Scientist: Here are the two sequences. The target is the DUF7273 domain-containing protein from Caudoviricetes, the tailed phages: MSYLTPTEHDQRWDLSSELWTVSEELAIDGKPCNAEACAQLAIAVKNGEANILLAQGLLGHYENMIGA
The binder is a nanobody, and this is the starting design: DVQLVESGGGLVNPGGSLRLSCAASGRTSSIIITGWFRQAPGKEREFVVAILRNGKTQDAVSLEGRFTISRDNAKNTVYLQINSLRPEDTAVYYCASTGPPDFSTWNLEEYMAYWGQGTLVTVSS

A model of the two together, with the target as the first chain:
């Protein structure tokens, strides 16, 4: 079944929150398609569907897009 | 496009160590994650360890920290250090990297766009 321990649950919630913040920043920066993709990733992270390392790498990718 | 070439595989004794190399060429600036996977005979390919562009790493918990990844950006090369080798580590080891961002999957292995040919590591029994 799921490998989500209480610590992994907390990690996923924190990462999802960061992705939502970056998604909002992307929308403000005029990048609505990237904002939507980032939000979908935030949901997938929270639901245990997205790999954590992949999501961390993509978070960095999205962060680098803001203001670019 | 990115080309990946593994090297360093061979026959080693239990308890020994080995360093594998993954040389990347082509459009390497687009890589977000580089990782190592392995496939033992008769088993599914499994994740070993990966490194992000920012240097953060993560290994498979089941491997108990015996596998360490590092990167030399000047050489566009990623290394896998394997310590305390056991017969169950016998496998073909693959280097893989991400391509352009793709949102069709959230699985790390499925997300990898480029794969090397593999290098065989055999740990004698």
């Amino acid at each position: 079944m799921s490998y989500l321990t209480p610590t992994e649950h907390d990690q996923r919630w924190d990462l999802s929150s960061e992705l939502w913040t970056v998604s909002e920043e992307l929308a403000i920066d005029g990048k609505p398609c990237n904002a939507e993709a980032c939000a979908q990733l935030a949901i997938a992270v929270k639901n245990g569907e997205a790999n954590i390392l992949l999501a961390q790498g993509l978070l960095g990718h999205y962060e680098n897009m803001i203001g670019a | 496009d990115v080309q990946l070439v593994e090297s360093g595989g061979g026959l080693v004794n239990p308890g020994g160590s080995l360093r594998l190399s993954c040389a990347a060429s082509g459009r390497t600036s687009s890589i977000i994650i580089t990782g190592w996977f392995r496939q033992a005979p008769g088993k599914e390919r499994e994740f070993v360890v990966a490194i992000l562009r920012n240097g953060k790493t993560q290994d498979a918990v089941s491997l108990e920290g015996r596998f360490t990844i590092s990167r030399d950006n000047a050489k566009n090369t990623v290394y896998l250090q394997i310590n305390s080798l056991r017969p169950e580590d016998t496998a073909v080891y693959y280097c893989a990297s991400t391509g352009p961002p793709d949102f069709s999957t959230w699985n790390l292995e499925e997300y990898m766009a480029y794969w090397g040919q593999g290098t065989l590591v055999t740990v004698s029994s």

Colleague: Both are numbered straight along the chain. The structures and the outcomes we'll discuss are all computed; no experiment has checked them.

Scientist: What does the site on the target look like?

Colleague: Mostly greasy and helical. The target's L41, A44, L53, L54, G57 and L58 offer apolar surface, with Q40, Q56 and H61 as polar neighbours on the helices and E49, A50 and N51 in a loop. In the starting model, I32 and I33 of the binder's CDR1 and L52 of its CDR2 cover the stretch from L53 to H61. From CDR3, W106 reaches L41, A44 and A50 and makes a backbone-to-backbone hydrogen bond with N51, while Y111 rests on L54 and L58.

Scientist: Start with F103L, in CDR3. The binder's F103 touches the target's A37 and Y62. Tell me whether the mutation affects how the binder binds the target.

Colleague: It seems to: predicted binding improves, so F103L enters the incumbent. L103 keeps A37 and gives up Y62. A likely reading is that a smaller greasy side chain is enough beside a residue as small as alanine.

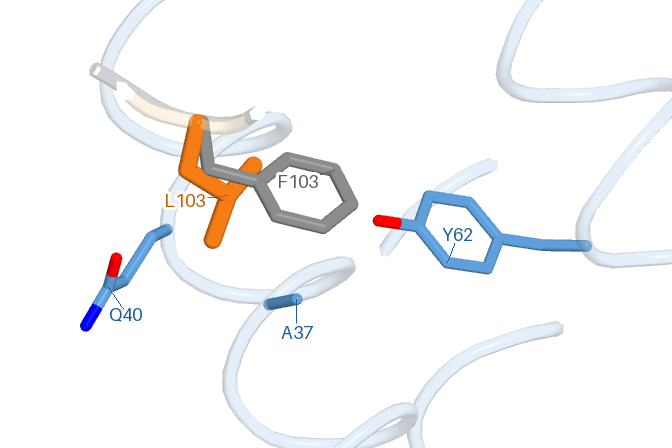
F103L on the binder, with the old side chain in gray, the new one in orange and the target's A37, Q40 and Y62 in blue. Only one of the repeated predictions is pictured each time, with dashes for its possible hydrogen bonds; the text goes by what most predictions agree on, which may be fewer bonds.

Scientist: Next is N107W, also in CDR3. N107 only grazes the target's L54. Tell me plainly whether the mutation helps or harms.

Colleague: Harms, and severely, according to the predictions. The incumbent stays. The model can't place this variant reliably, so there are no new contacts to trust. Perhaps the large indole is simply too big for a spot where asparagine had so little contact.

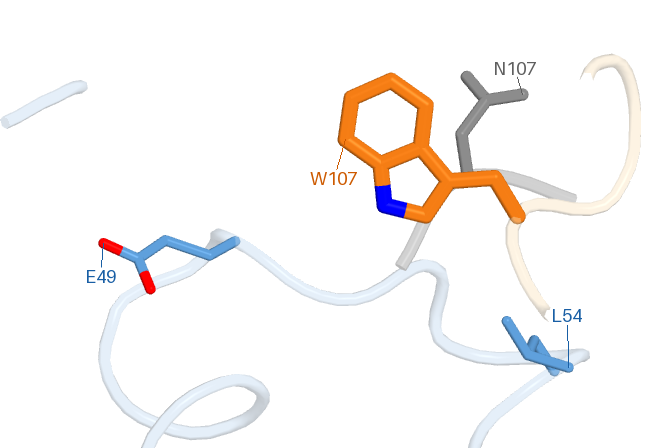
N107W laid onto the earlier design's pose, near the target's E49 and L54.

Scientist: Then L108A, one residue along. L108 sits against the target's N51. Judge the variant: does binding to the target drop?

Colleague: Yes, it drops a long way in the predictions, and L108 is kept. The modelled interface is no longer dependable, so A108 has no contacts worth reading. Alanine is much smaller than leucine, and the lost greasy surface probably matters.

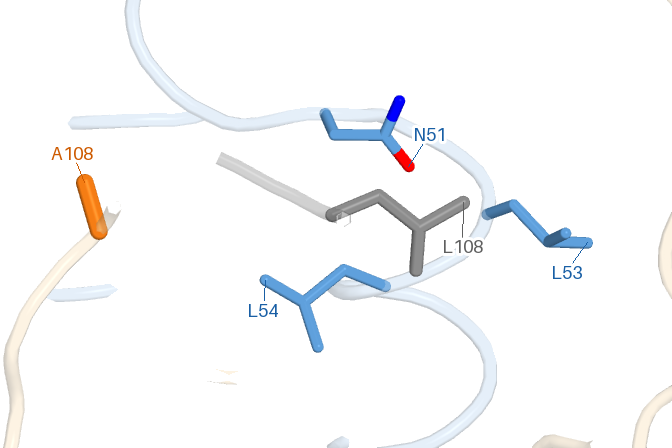
L108A laid onto the earlier design's pose, with the target's N51, L53 and L54.

Scientist: Now W106Q. In the incumbent, W106 covers the target's L41, A44, E49 and A50, and its backbone hydrogen-bonds to the backbone of N51. Does the mutation affect how the binder binds the target?

Colleague: It seems to: predicted binding weakens sharply. W106 remains. The variant gets no trustworthy placement, so even the fate of the backbone bond is unknown. The likely cost is the broad aromatic surface, which a smaller, polar glutamine can't replace against L41 and A44.

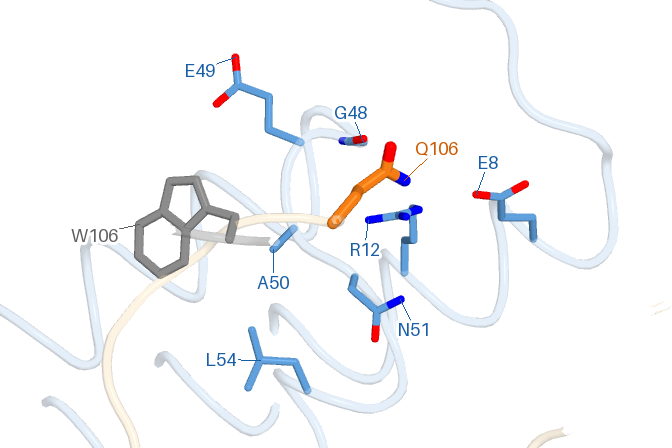
W106Q laid onto the earlier design's pose, with the target's E8, R12, G48, E49, A50, N51 and L54.

Scientist: Over to CDR1, and I32R. I32 lies on the target's G57 and H61. Does that help or harm the binder's binding?

Colleague: Harms, by a large predicted margin, and the incumbent is unchanged. No contact of R32 can be read with confidence. Arginine brings a positive charge and a long side chain to a place where isoleucine offered a compact, greasy one, which is a plausible cause.

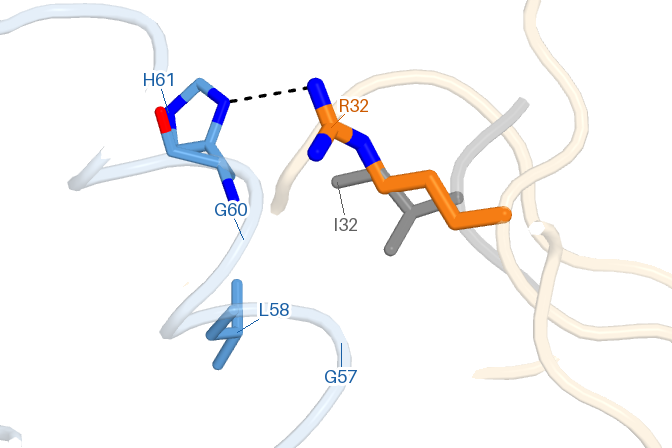
I32R on the binder, with the target's G57, L58, G60 and H61.

Scientist: Back to CDR3 for P101V. P101 touches the target's L58 and H61. Judge the variant: does binding drop?

Colleague: No, it climbs in the predictions, and P101V joins F103L in the incumbent. V101 meets the same two residues, L58 and H61, so the contact list doesn't explain the gain. Valine is at least still apolar, which suits L58.

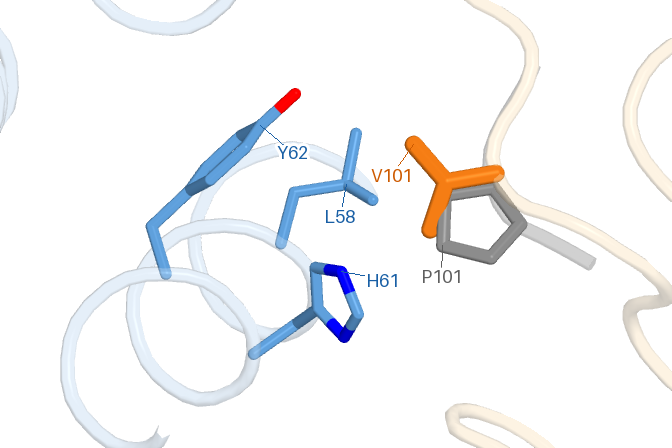
P101V on the binder, with the target's L58, H61 and Y62.

Scientist: A50S comes next, and I mean the binder's own A50, in CDR2, not the target's. It comes only marginally close to the target's L53. Does the mutation affect how the binder binds?

Colleague: It seems to: binding is predicted to weaken, and heavily for such a small change. The binder keeps its A50. The model loses confidence in how S50 sits, so any cause is tentative. Serine adds a polar hydroxyl near a greasy leucine, but the old contact was so slight that this may not be the whole story.

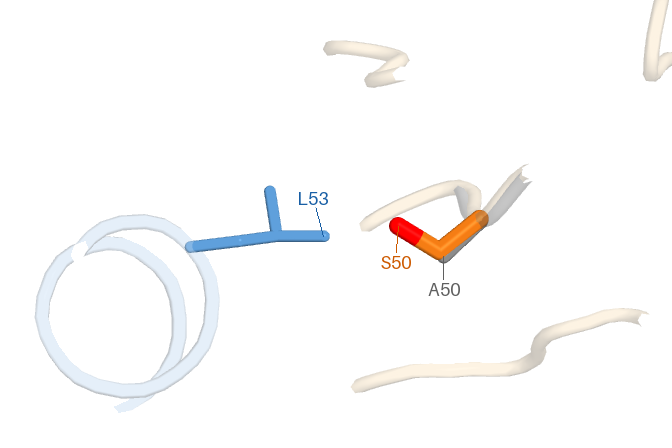
A50S of the binder laid onto the earlier design's pose, with the target's L53.

Scientist: This round has two mutations, I32Q + Y111I. I32 touches the target's G57 and H61, and Y111 touches L54 and L58. Tell me plainly, help or harm?

Colleague: Harm, and a lot of it, in the predictions. Neither mutation is carried forward. The pair yields no reliable pose, and the round can't divide the blame. Glutamine puts a polar group where a greasy one sat, and isoleucine removes an aromatic ring; either could contribute.

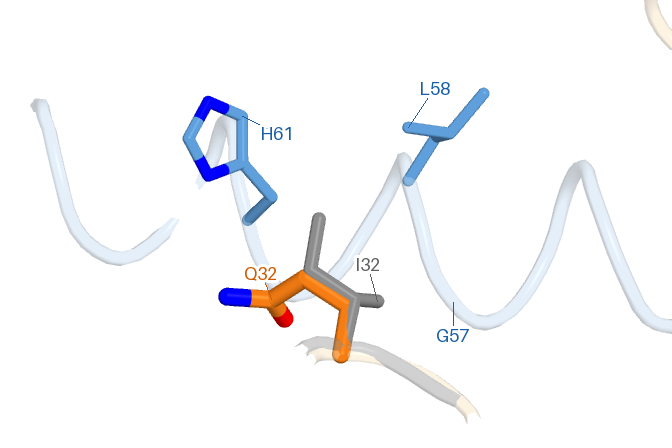
I32Q laid onto the earlier design's pose, with the target's G57, L58 and H61.

Scientist: Another pair, L103I + L108M. L103 touches the target's A37, while L108 touches N51 and L54. Does binding to the target drop?

Colleague: Yes, it drops far below the incumbent in the predictions, so both leucines stay. The new contacts can't be read. All four side chains are greasy, so polarity is no explanation. Shape may matter at one position or both, but the pair doesn't say which.

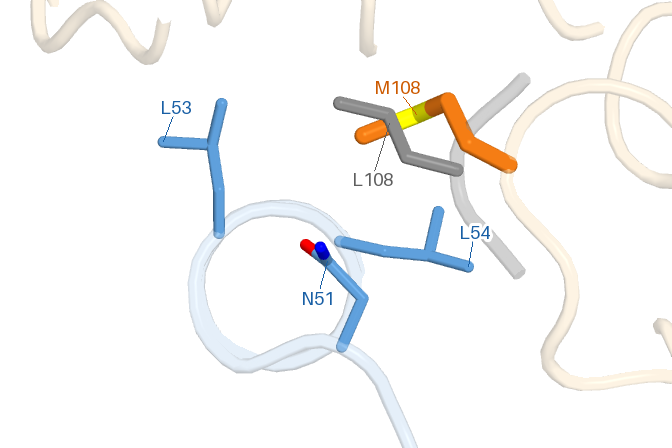
L108M on the binder, with the target's N51, L53 and L54.

Scientist: I32T, on its own this time. I32 still touches the target's G57 and H61. Does it affect how the binder binds?

Colleague: It seems to: predicted binding weakens greatly, and I32 is retained. T32 has no dependable placement. Threonine is smaller than isoleucine and carries a hydroxyl, so it probably gives this patch less greasy surface.

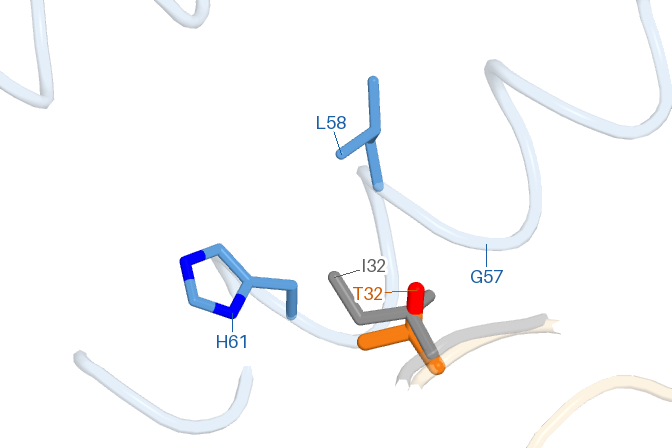
I32T laid onto the earlier design's pose, with the target's G57, L58 and H61.

Scientist: Now N107K + Y111F. N107 has its faint touch on the target's L54, and Y111 rests on L54 and L58. Does the pair help or harm?

Colleague: It harms, with a large predicted loss, and the incumbent holds. Neither new residue can be located with confidence. Lysine brings length and charge close to a leucine, while phenylalanine removes only tyrosine's hydroxyl. The lysine looks the likelier culprit, but nothing here separates the two.

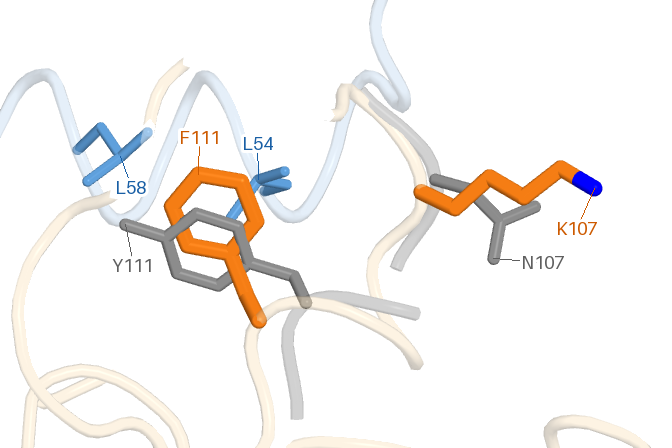
Y111F and N107K on the binder, with the target's L54 and L58.

Scientist: V101Q + L103I. V101 touches the target's L58 and H61, and L103 touches A37. Judge the variant: does binding drop?

Colleague: No, it climbs in the predictions, and both mutations go into the incumbent. Oddly, neither Q101 nor I103 keeps a steady contact with the target. Around them, the neighbouring P100 takes up L58 and H61, I32 moves from H61 to L58, and W106 lets go of E49. P100 taking over from residue 101 may be part of the gain, but the contacts don't settle it, and neither mutation can claim the credit.

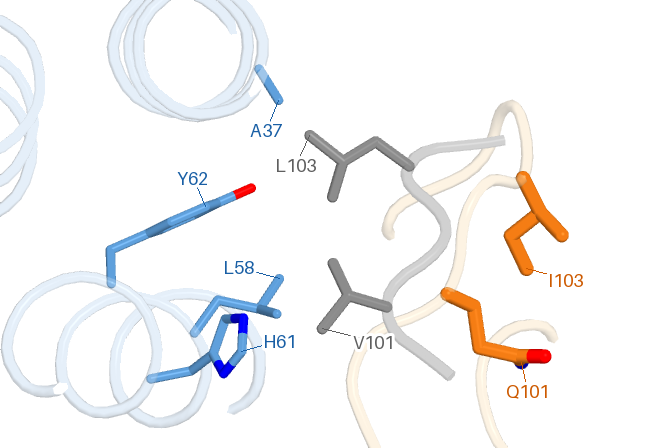
V101Q and L103I on the binder, with the target's A37, L58, H61 and Y62.

Scientist: Then Q101P, which puts back the proline of the starting design while I103 stays. Q101 has no steady target contact. Does the mutation affect how the binder binds?

Colleague: It seems to: predicted binding weakens, though less drastically than in many other rounds. Q101 stays. P101 does reach the target's H61, I103 regains A37, W106 regains E49 and L108 adds L54. In exchange, P100 loses both L58 and H61, and W106 loses L54. So a direct contact from residue 101 isn't worth much by itself; the losses at P100 and W106 may outweigh it.

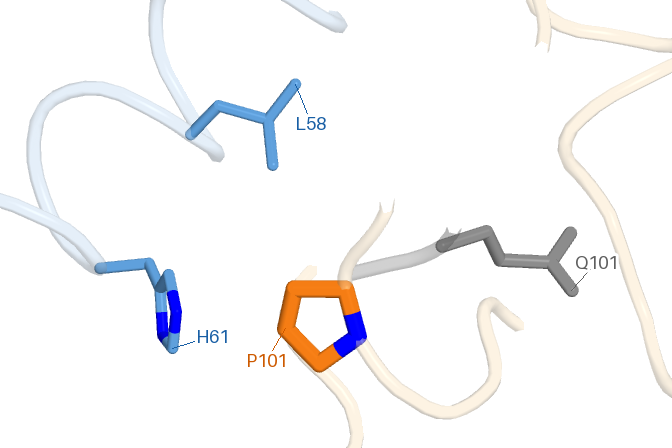
Q101P on the binder, with the target's L58 and H61.

Scientist: L52F, in CDR2. L52 covers the target's L53, Q56 and G57. Help or harm?

Colleague: Harm, and a great deal of it, as predicted. L52 stays in the incumbent. The model gives F52 no firm position. Phenylalanine is greasy too, so the trouble is more likely its larger, flat ring than any loss of apolar character.

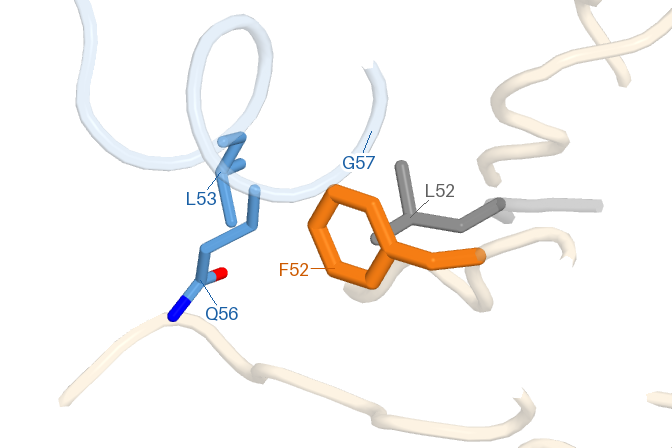
L52F on the binder, with the target's L53, Q56 and G57.

Scientist: I33F, in CDR1. I33 touches the target's L53. Does binding drop?

Colleague: Yes, it drops steeply in the predictions, and I33 is kept. This time the contacts are readable: F33 touches L53 and also L54. Elsewhere, W106 gives up L54 and takes on E49, and P100 loses L58. The bigger ring seems to gain its own contact at its neighbours' expense.

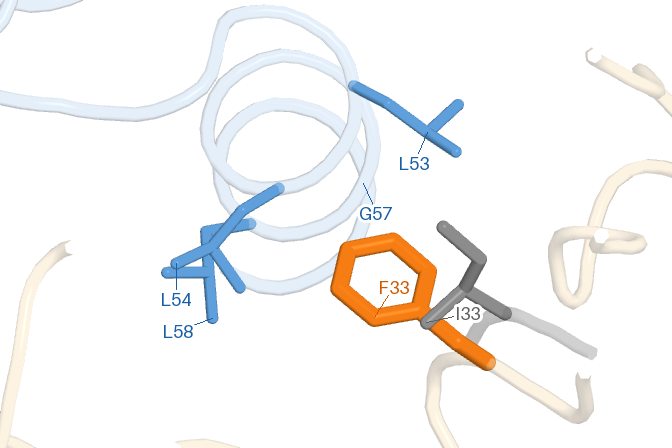
I33F on the binder, with the target's L53, L54, G57 and L58.

Scientist: I32Q + W106F. I32 touches the target's G57 and L58. W106 now covers Q40, L41, A44, A50 and L54, with its backbone bond to N51. Does the pair affect how the binder binds?

Colleague: It seems to: predicted binding weakens by a wide margin, and neither mutation is kept. F106 holds on to L41, A44, A50 and the backbone bond, but loses Q40 and L54. Q32 touches G57 and H61 instead of G57 and L58. P100 also loses L58 and H61, despite new contacts from I33, D102 and I103. The smaller ring at 106 and the polar group at 32 are both plausible causes, and they can't be told apart here.

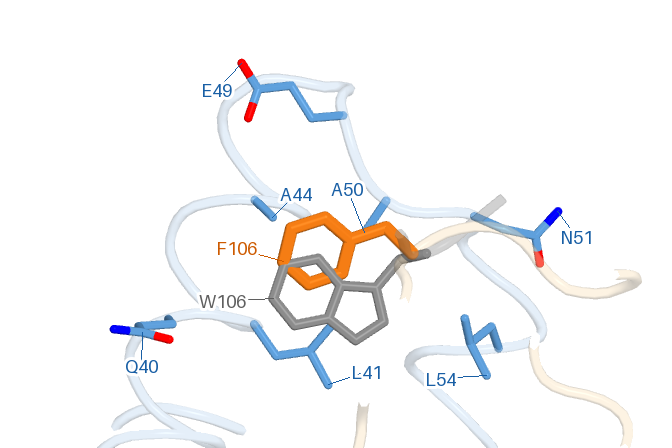
W106F on the binder, with the target's Q40, L41, A44, E49, A50, N51 and L54.

Scientist: N107F. N107 still just brushes the target's L54. Does that help or harm the binder's binding?

Colleague: It harms, by a large predicted amount, and N107 stays. F107 can't be placed with any assurance. As with N107W, a bulky aromatic group probably doesn't suit this spot.

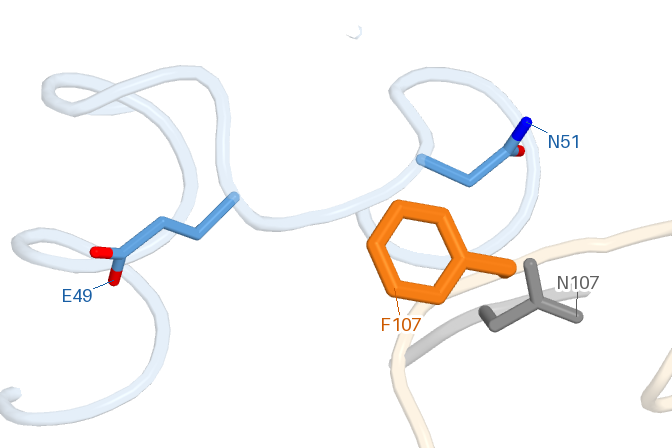
N107F on the binder, with the target's E49 and N51.

Scientist: I33T. I33 has its contact with the target's L53. Judge it: does binding drop?

Colleague: Yes, it drops heavily in the predictions, so the isoleucine remains. There is no reliable pose for T33. Threonine is smaller and more polar, so it likely covers L53 less well.

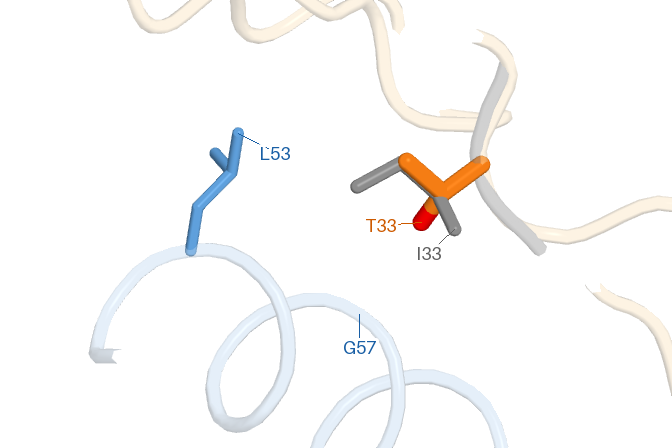
I33T laid onto the earlier design's pose, with the target's L53 and G57.

Scientist: And I32H + I33R. I32 touches the target's G57 and L58, and I33 touches L53. Does the pair affect how the binder binds?

Colleague: It seems to: binding is predicted to weaken badly, and both isoleucines stay. The model can't settle either new side chain. Two greasy residues give way to a polar ring and a charged chain against a largely apolar surface, which probably explains the loss, though not each one's share.

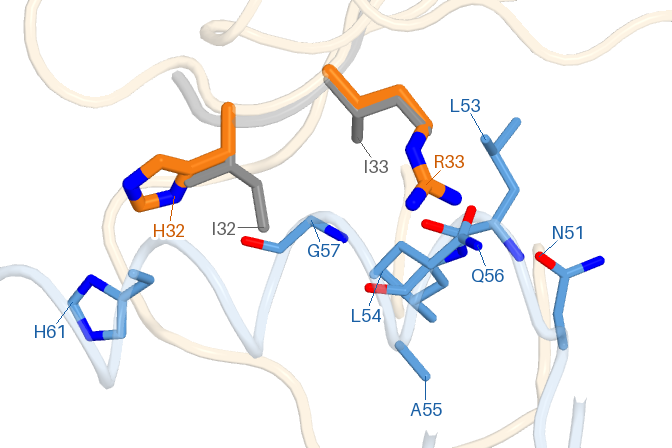
I32H and I33R laid onto the earlier design's pose, with the target's N51, L53, L54, A55, Q56, G57 and H61.

Scientist: So which design stands as the overall best?

Colleague: The one from the V101Q + L103I round. Compared with the start, it carries P101Q + F103I, and it is predicted to be far better: DVQLVESGGGLVNPGGSLRLSCAASGRTSSIIITGWFRQAPGKEREFVVAILRNGKTQDAVSLEGRFTISRDNAKNTVYLQINSLRPEDTAVYYCASTGPQDISTWNLEEYMAYWGQGTLVTVSS

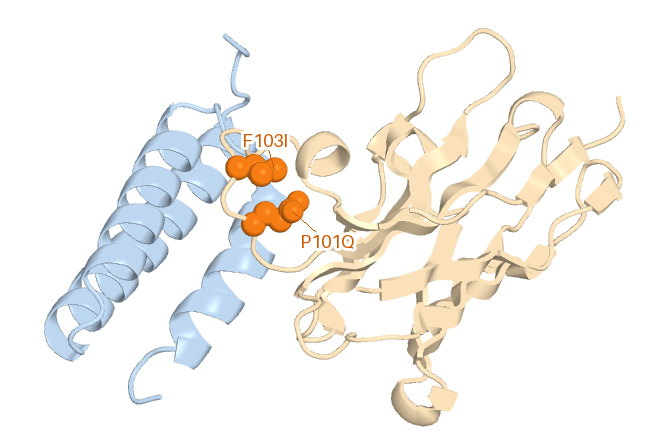
The whole final complex, with the target in pale blue, the binder in pale orange and the side chains that differ from the start as orange spheres.

Scientist: What does this target want from a binder, then?

Colleague: The predictions favor greasy side chains of the right size on the target's L53 to H61 stretch. At 32 and 33 that means isoleucine. Every replacement tried at 32 was polar or charged, and each round containing one fared far worse. At 33, threonine and the larger phenylalanine both failed alone. L52 is also best left as leucine, since phenylalanine was the only alternative tried.

Scientist: And CDR3?

Colleague: Keep W106, whose broad aromatic surface spans the target's L41, A44, A50 and L54. Glutamine fared far worse there alone; phenylalanine did too, but only alongside I32Q. Keep L108 as well: alanine cost a lot, while methionine was tested only in a pair. Y111 contacts L54, but its replacements always came with another mutation, so its importance is less certain.

Scientist: Where is there room to change?

Colleague: At 101 and 103. Valine beat proline at 101 in one background, and glutamine beat proline in another, even without a steady contact of its own. At 103, leucine beat phenylalanine; isoleucine appears in the best design, but was never tested alone.

Scientist: And what should a designer avoid?

Colleague: Polar or charged groups at 32 and 33, and bulk at 107, where tryptophan and phenylalanine each failed alone. Leave the binder's small A50 alone too, since even serine was predicted to be costly. And don't judge a mutation only by the contact it adds: F33 and P101 each gained one, yet the predicted binding fell.